# Side-chain replacements in a minibinder for an isochorismatase family protein

The target is a bacterial isochorismatase family protein.

Target sequence: MTQRALLVVDYSYDFIAEDGKLTCGEAGQRIESFIVQRVQDYIANDDNVFFLMDLHEENDPYHPETKLFPPHNIIGTPGRELYGEVKELYETIQPKNNVHFINKRRYDSFYGTPLDALLRERNIDTVEILGVCTDICVLHTAVSAYNLGYHLIIPTAGVASFNQIGHEWALSHFKDTLGAKVE

Starting binder sequence: NNMTPADEREFARLSARANRLIRRLIEAQAAANRDFDLIARLDSQRRATLRQMLEILKRDVARQ

Predicted complex (target, then binder):
Amino acid sequence: MTQRALLVVDYSYDFIAEDGKLTCGEAGQRIESFIVQRVQDYIANDDNVFFLMDLHEENDPYHPETKLFPPHNIIGTPGRELYGEVKELYETIQPKNNVHFINKRRYDSFYGTPLDALLRERNIDTVEILGVCTDICVLHTAVSAYNLGYHLIIPTAGVASFNQIGHEWALSHFKDTLGAKVE
Amino acid sequence: NNMTPADEREFARLSARANRLIRRLIEAQAAANRDFDLIARLDSQRRATLRQMLEILKRDVARQ
Repeated sequence: MTQRALLVVDYSYDFIAEDGKLTCGEAGQRIESFIVQRVQDYIANDDNVFFLMDLHEENDPYHPETKLFPPHNIIGTPGRELYGEVKELYETIQPKNNVHFINKRRYDSFYGTPLDALLRERNIDTVEILGVCTDICVLHTAVSAYNLGYHLIIPTAGVASFNQIGHEWALSHFKDTLGAKVE
Repeated sequence: NNMTPADEREFARLSARANRLIRRLIEAQAAANRDFDLIARLDSQRRATLRQMLEILKRDVARQ
């Protein structure tokens, strides 16, 4: 019997908090309770949850984002921590063996990470992807999941972006081009 | 998980309640004449429900 997993993408202080270094603002804050509930339900059902978190080093001249965005999610800073109630939930459940935290250095949560291997080892063929931003890290993660042969679920209430046009385009792209179940 | 059968039943009940509350929230937020007092009450009730679910998960982790 195949399993499904929840991918929580980039729900960090810097991406969500009002004073976050690269915040989505209210749009990112509005999805907090949906993320909390989804994580709780997955854990109660003994399903796997993966927290995928952007990681940068201060003044990294080699990272392609350094020229595009202000510093954010810097190692060792509060900006890297999960936001709000999602942080508290993670701290509660992290001892469980079906809770995973993976650092990533690119938009795509699969690129250069053990995510695919960990999913395959657990016989997981379906991923539900939520977090931020819909049209950036969520999009790039969904594209890789599609190319790797995963079935995709995108909960509309669980994704957000500061770019409304990009958000709407990405949702259509997930449904029409990637064959995702967009709920 | 290490939930007792009683905790599993209570968690399932709370999850169903949280699902009903979010559907009501979506409807209230989509209404042409928004009732902001209703929206605030539903949001508060939903957050309280999620907090109760977290307390069950704390017990589950403690038994691990």

All structures here are computed, and every verdict on binding comes from a prediction about the interface rather than a measurement.

## K58Y

Problem: Lys58, in the binder's second helix, rests against target Thr92. What does tyrosine do in its place?

Solution: K58Y is predicted to weaken binding greatly, and the variant has no reliable pose. A rigid ring may fit poorly where the flexible lysine lies.

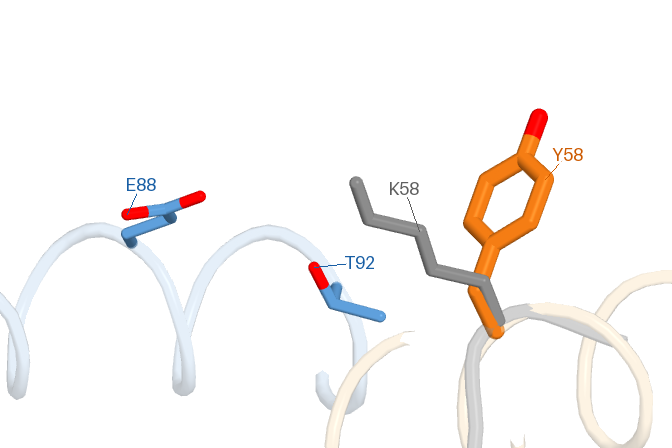
K58Y near target Glu88 and Thr92, with the old side chain gray, the new one orange and target residues blue. Throughout, dashed lines are the polar contacts of just the one model drawn; the text follows the consensus of the predictions, so the two can differ.

## A18D

Problem: Ala18, in the binder's first helix, only grazes target Gln37. How does aspartate fare here?

Solution: It is predicted to diminish binding, so the starting design stays. The binder's placement becomes uncertain, perhaps because a larger, charged group is hard to accommodate so near the target helix.

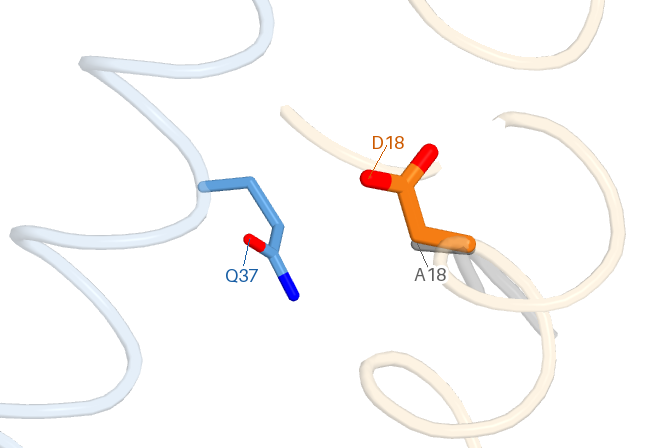
A18D beside target Gln37.

## L54S and K58T

Problem: Binder Leu54 lies against target Glu88, Leu89 and Thr92, and binder Lys58 also meets that threonine. What if both become small and polar?

Solution: The pair is predicted to weaken binding sharply, leaving no dependable pose. Shorter side chains probably give up packing, though their separate effects are unknown.

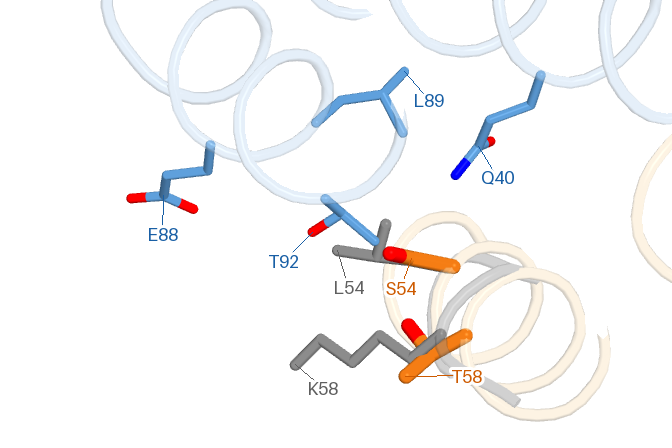
L54S and K58T with target Gln40, Glu88, Leu89 and Thr92.

## R46H

Problem: Arg46, in the binder's second helix, hydrogen-bonds to target Gln37. What follows from a change to histidine?

Solution: R46H is predicted to boost binding greatly, making this variant the best design so far. His46 both hydrogen-bonds to and packs against target Ser33 and Gln37. Elsewhere, binder Ile26 gains contact with target Ala157, and binder Arg47 with target Ser33. The compact polar ring may let the helices sit closer while still supplying hydrogen bonds.

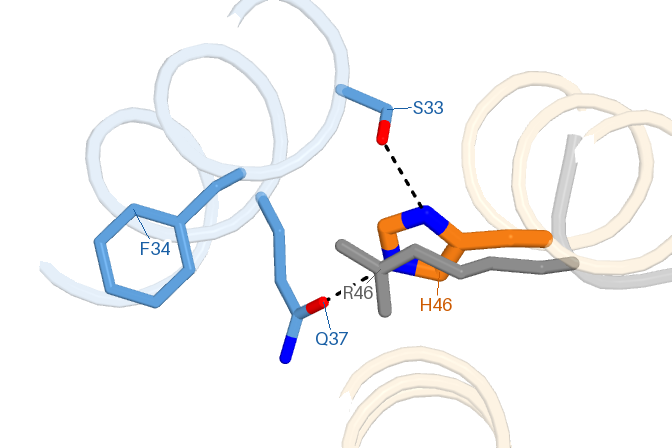
R46H with target Ser33, Phe34 and Gln37.

## M3R and V61L

Problem: Met3, in the binder's opening loop, touches target Ala44, while Val61 in its second helix meets target Pro95 and Lys96. With His46 carried forward, how do arginine at 3 and leucine at 61 perform?

Solution: Together they are predicted to diminish binding severely. No trustworthy pose emerges. A charge beside alanine or extra bulk against the target loop could be responsible.

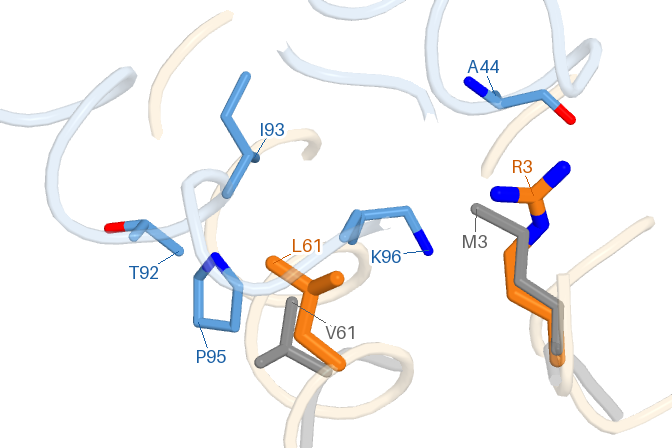
M3R and V61L laid onto the earlier design's pose, near target Ala44, Pro95 and Lys96.

## R47Y

Problem: Arg47, in the binder's second helix, forms salt bridges with target Glu32 and Glu85 and touches target Ser33. What is the effect of tyrosine?

Solution: This replacement is predicted to weaken binding greatly. Tyr47 rests against target Glu85, but the salt bridges and the serine contact disappear. Packing by a neutral ring seems a poor substitute for positive charge at this acidic patch.

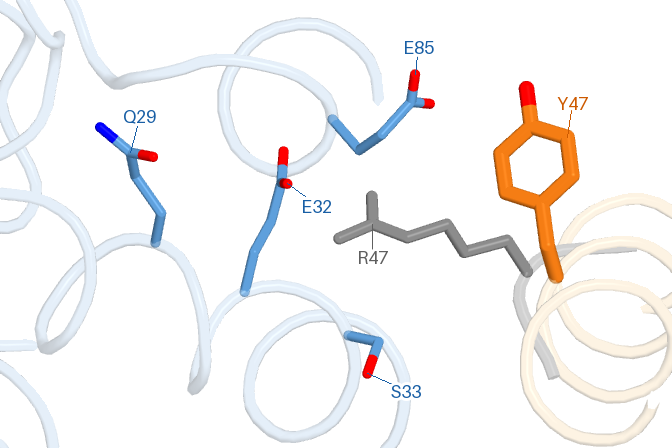
R47Y with target Glu32, Ser33 and Glu85.

## A18G and L57R

Problem: Binder Ala18 now sits against target Gln37, and Leu57 in the binder's second helix against target Gln40. What happens with glycine and arginine, respectively?

Solution: The combination is predicted to diminish binding sharply, and the binder cannot be placed with confidence. Glycine may loosen the helix, or arginine may disturb packing; the variant does not distinguish these.

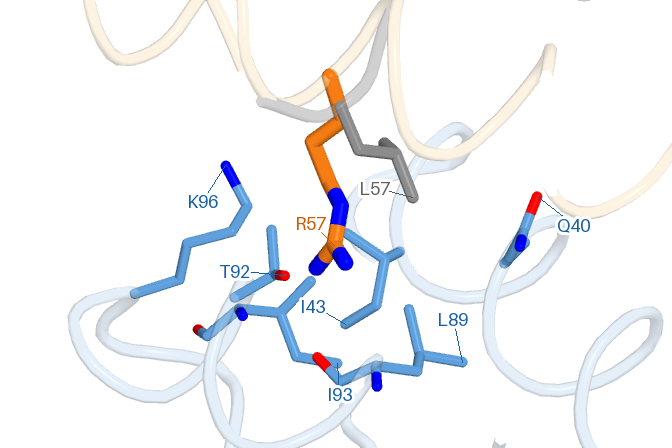
L57R laid onto the earlier design's pose, near target Gln40, Ile43, Leu89 and Ile93.

## I26Y and L57Y

Problem: Ile26, in the binder's first helix, contacts target Ala157, and binder Leu57 contacts target Gln40. How does tyrosine at both positions compare?

Solution: Binding is predicted to weaken greatly, with no settled pose. Either ring might crowd a site suited to a smaller aliphatic side chain.

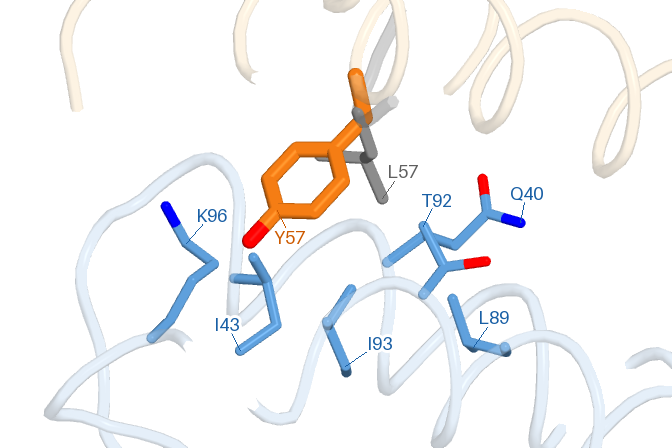
L57Y superimposed on the earlier design's pose, with target Gln40, Ile43 and Ile93.

## I22M and L57Y

Problem: Ile22, in the binder's first helix, leans on target Phe34. What if it becomes methionine while binder Leu57, next to target Gln40, becomes tyrosine?

Solution: These replacements are predicted to diminish binding severely and yield no reliable complex. L57Y is a suspect because the previous variant shares it, but it is never tested alone.

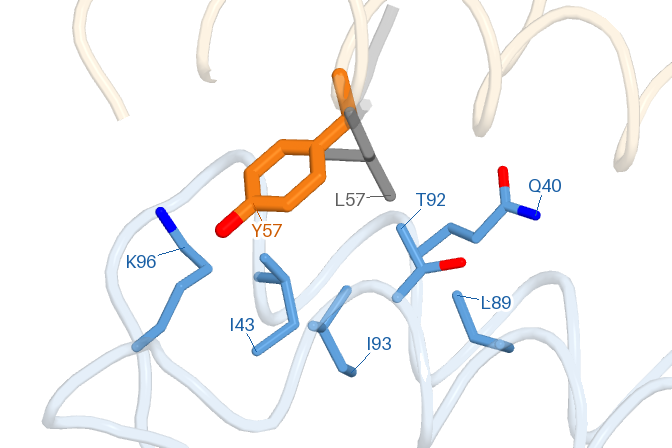
L57Y laid onto the earlier design's pose, with target Gln40, Leu89, Thr92 and Lys96.

## N1E

Problem: Binder Asn1 hydrogen-bonds to the backbone of target Ala44, and both hydrogen-bonds to and touches target Asp46. What does glutamate do at this tip of the chain?

Solution: N1E is predicted to weaken binding sharply. Glu1 keeps no lasting contact with the target, plausibly because the aspartate repels its negative charge.

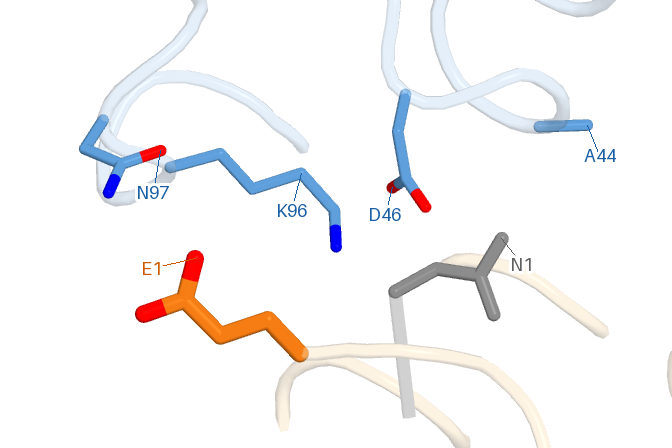
N1E with target Ala44, Asp46, Lys96 and Asn97.

## H46Q

Problem: Binder His46 packs against and hydrogen-bonds to target Ser33 and Gln37. How does glutamine compare?

Solution: Glutamine is predicted to diminish binding greatly. It retains only a hydrogen bond to target Gln37, and binder Arg47 loses its contact with target Ser33. Arginine at 46 has the same limited contact, which suggests that histidine's advantage lies in its ring packing and its reach to the serine.

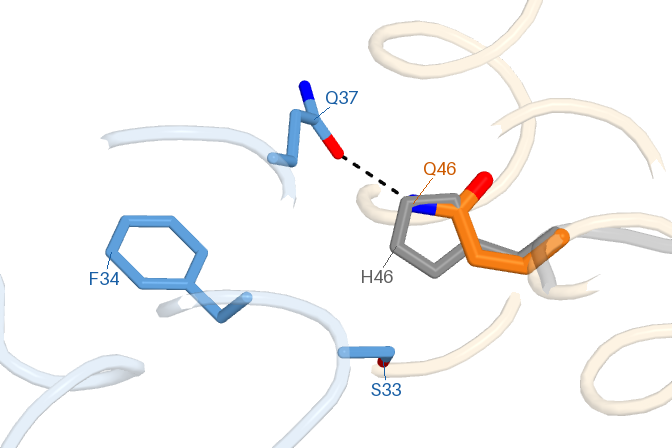
H46Q with target Ser33, Phe34 and Gln37.

## A18L

Problem: The methyl group of binder Ala18 touches target Gln37. What comes of enlarging it to leucine?

Solution: A18L is predicted to weaken binding severely, and the pose becomes uncertain. Since aspartate also does poorly, limited room is a likelier common cause than charge.

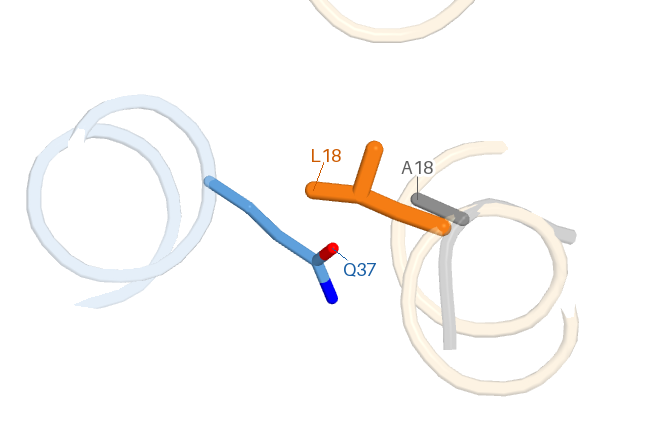
A18L laid onto the earlier design's pose, beside target Gln37.

## R51D

Problem: Arg51, in the binder's second helix, makes a salt bridge with target Glu88. What does aspartate change?

Solution: Reversing the charge is predicted to diminish binding greatly. There is no dependable pose to inspect, but aspartate cannot keep that salt bridge and probably repels the nearby glutamates.

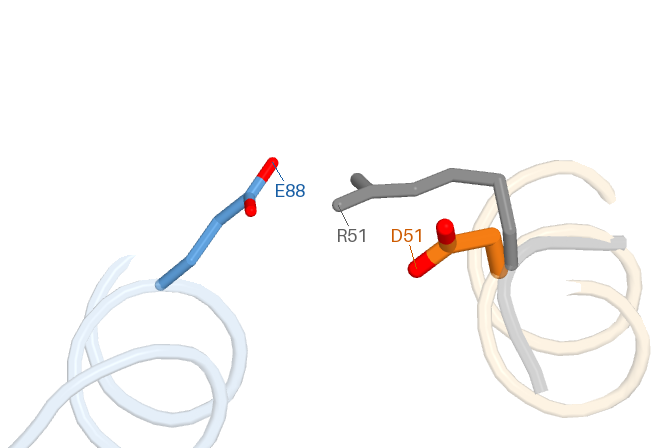
R51D superimposed on the earlier design's pose, beside target Glu88.

## L54Q

Problem: Binder Leu54 nestles among target Glu88, Leu89 and Thr92. How does glutamine, similar in size but polar, fare?

Solution: It is predicted to weaken binding sharply, with no convincing placement of the binder. This suggests that the site needs a hydrophobic side chain, in keeping with the earlier variant containing L54S.

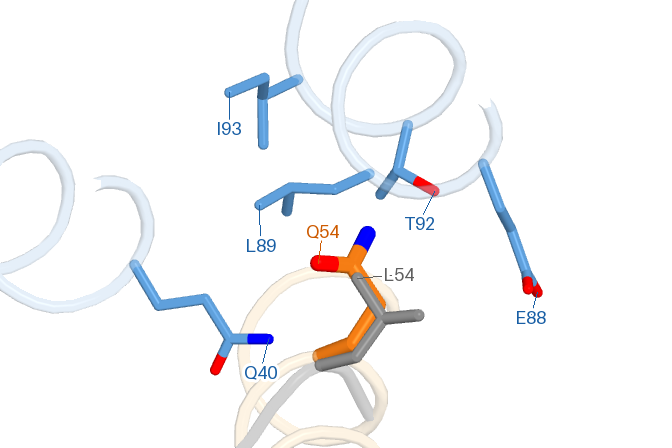
L54Q laid onto the earlier design's pose, among target Glu88, Leu89, Thr92 and Ile93.

## A18I

Problem: What if binder Ala18, against target Gln37, becomes the beta-branched isoleucine?

Solution: Binding is predicted to diminish greatly, and the complex is poorly defined. Aspartate, leucine and isoleucine all fall behind alanine, as expected if space here is tight.

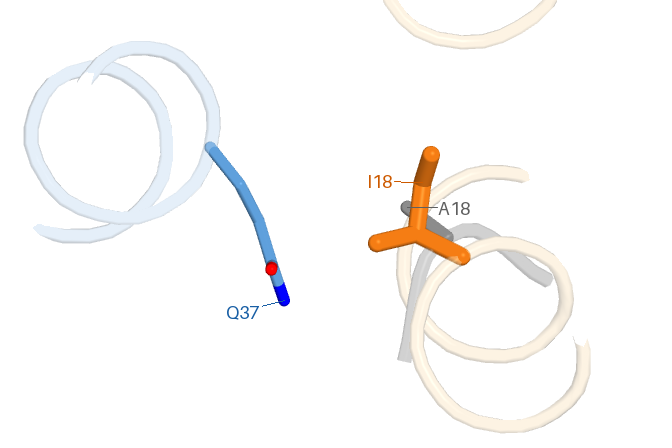
A18I beside target Gln37.

## M3F

Problem: Binder Met3 reaches from the opening loop to target Ala44. What is the effect of phenylalanine?

Solution: M3F is predicted to strengthen binding and joins R46H in the best design so far. Phe3 touches the same alanine, while binder Asn1 loses its side-chain hydrogen bond to target Asp46. The contacts do not explain the gain, though a rigid ring may cover the small nonpolar patch better.

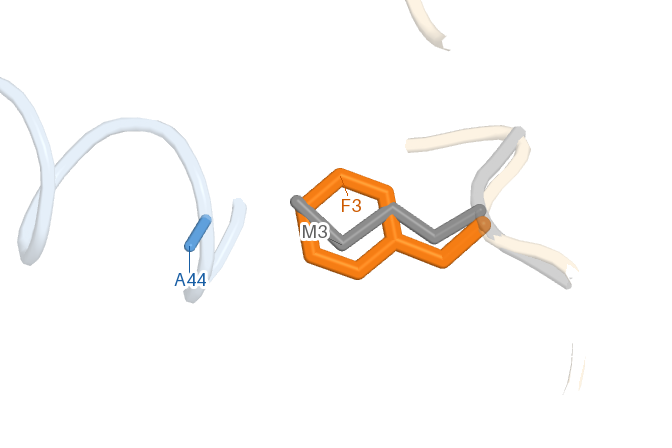
M3F beside target Ala44.

## L57E

Problem: Binder Leu57 lies along target Gln40. How does glutamate perform there?

Solution: L57E is predicted to weaken binding severely, leaving no credible pose. Target Ile43, Leu89 and Ile93 are nearby, so burying a charge is probably costly. A preference for a medium-sized hydrophobic residue would also fit the variants containing arginine or tyrosine here.

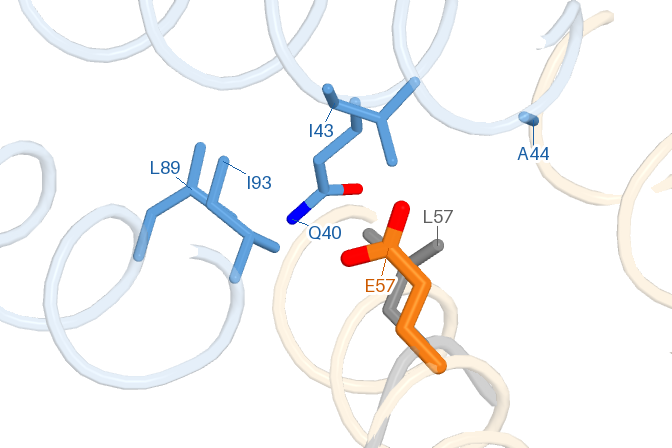
L57E laid onto the earlier design's pose, near target Gln40, Ile43, Leu89 and Ile93.

## F11W and M53R

Problem: Phe11, in the binder's first helix, covers target Gln40 and Ala44, and Met53 in its second helix touches the same glutamine. What do tryptophan at 11 and arginine at 53 do?

Solution: The pair is predicted to boost binding, and both replacements are kept. Trp11 preserves the phenylalanine's contacts. Arg53 still packs against target Gln40, and adds hydrogen bonds to it and to the backbone of target Gln37, plus a salt bridge with target Asp41.

Binder Arg47 and Leu50 gain packing against target Glu32 and Gln40, respectively. Meanwhile, binder Ser15 loses its hydrogen bond to target Asp41, and binder Asn1 and Ala18 stop packing against target Asp46 and Gln37, respectively. The new polar network is a plausible source of the gain, but neither replacement is tested alone.

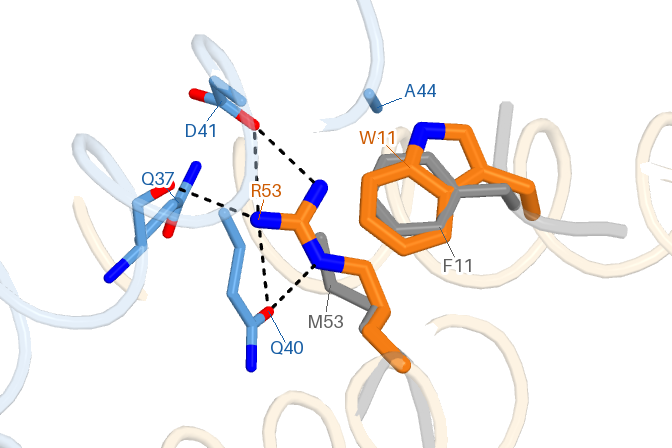
F11W and M53R with target Gln37, Gln40, Asp41 and Ala44.

## The design with M3F, F11W, R46H and M53R

This last variant is the best overall and is predicted to bind far more strongly than the starting design, with a confidently modelled interface.

Final binder sequence: NNFTPADEREWARLSARANRLIRRLIEAQAAANRDFDLIARLDSQHRATLRQRLEILKRDVARQ

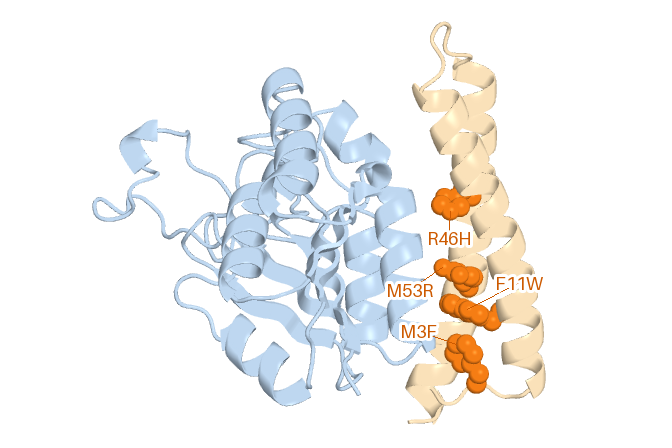
The whole final complex, with the target pale blue, the binder pale orange and side chains that differ from the start as orange spheres.

## What this target wants from a binder

Along the target helix from Ser33 to Ala44, the predictions favor close packing combined with hydrogen bonds. The binder supplies these through histidine at 46, leucine at 50, phenylalanine at 3, and tryptophan at 11 paired with arginine at 53. Neutral asparagine suits binder position 1, beside target Asp46.

Facing target Glu32, Glu85 and Glu88, the predictions favor arginine at binder positions 47 and 51; in the final design, Arg51 pairs with target Glu85. They also favor leucine at binder positions 54 and 57, near target Leu89 and Gln40, and lysine at 58 against target Thr92.

The predictions argue against negative charge at binder positions 1, 18, 51 and 57, side chains larger than alanine at 18, a polar residue at 54, arginine or glutamine at 46, and tyrosine at 47 or 58.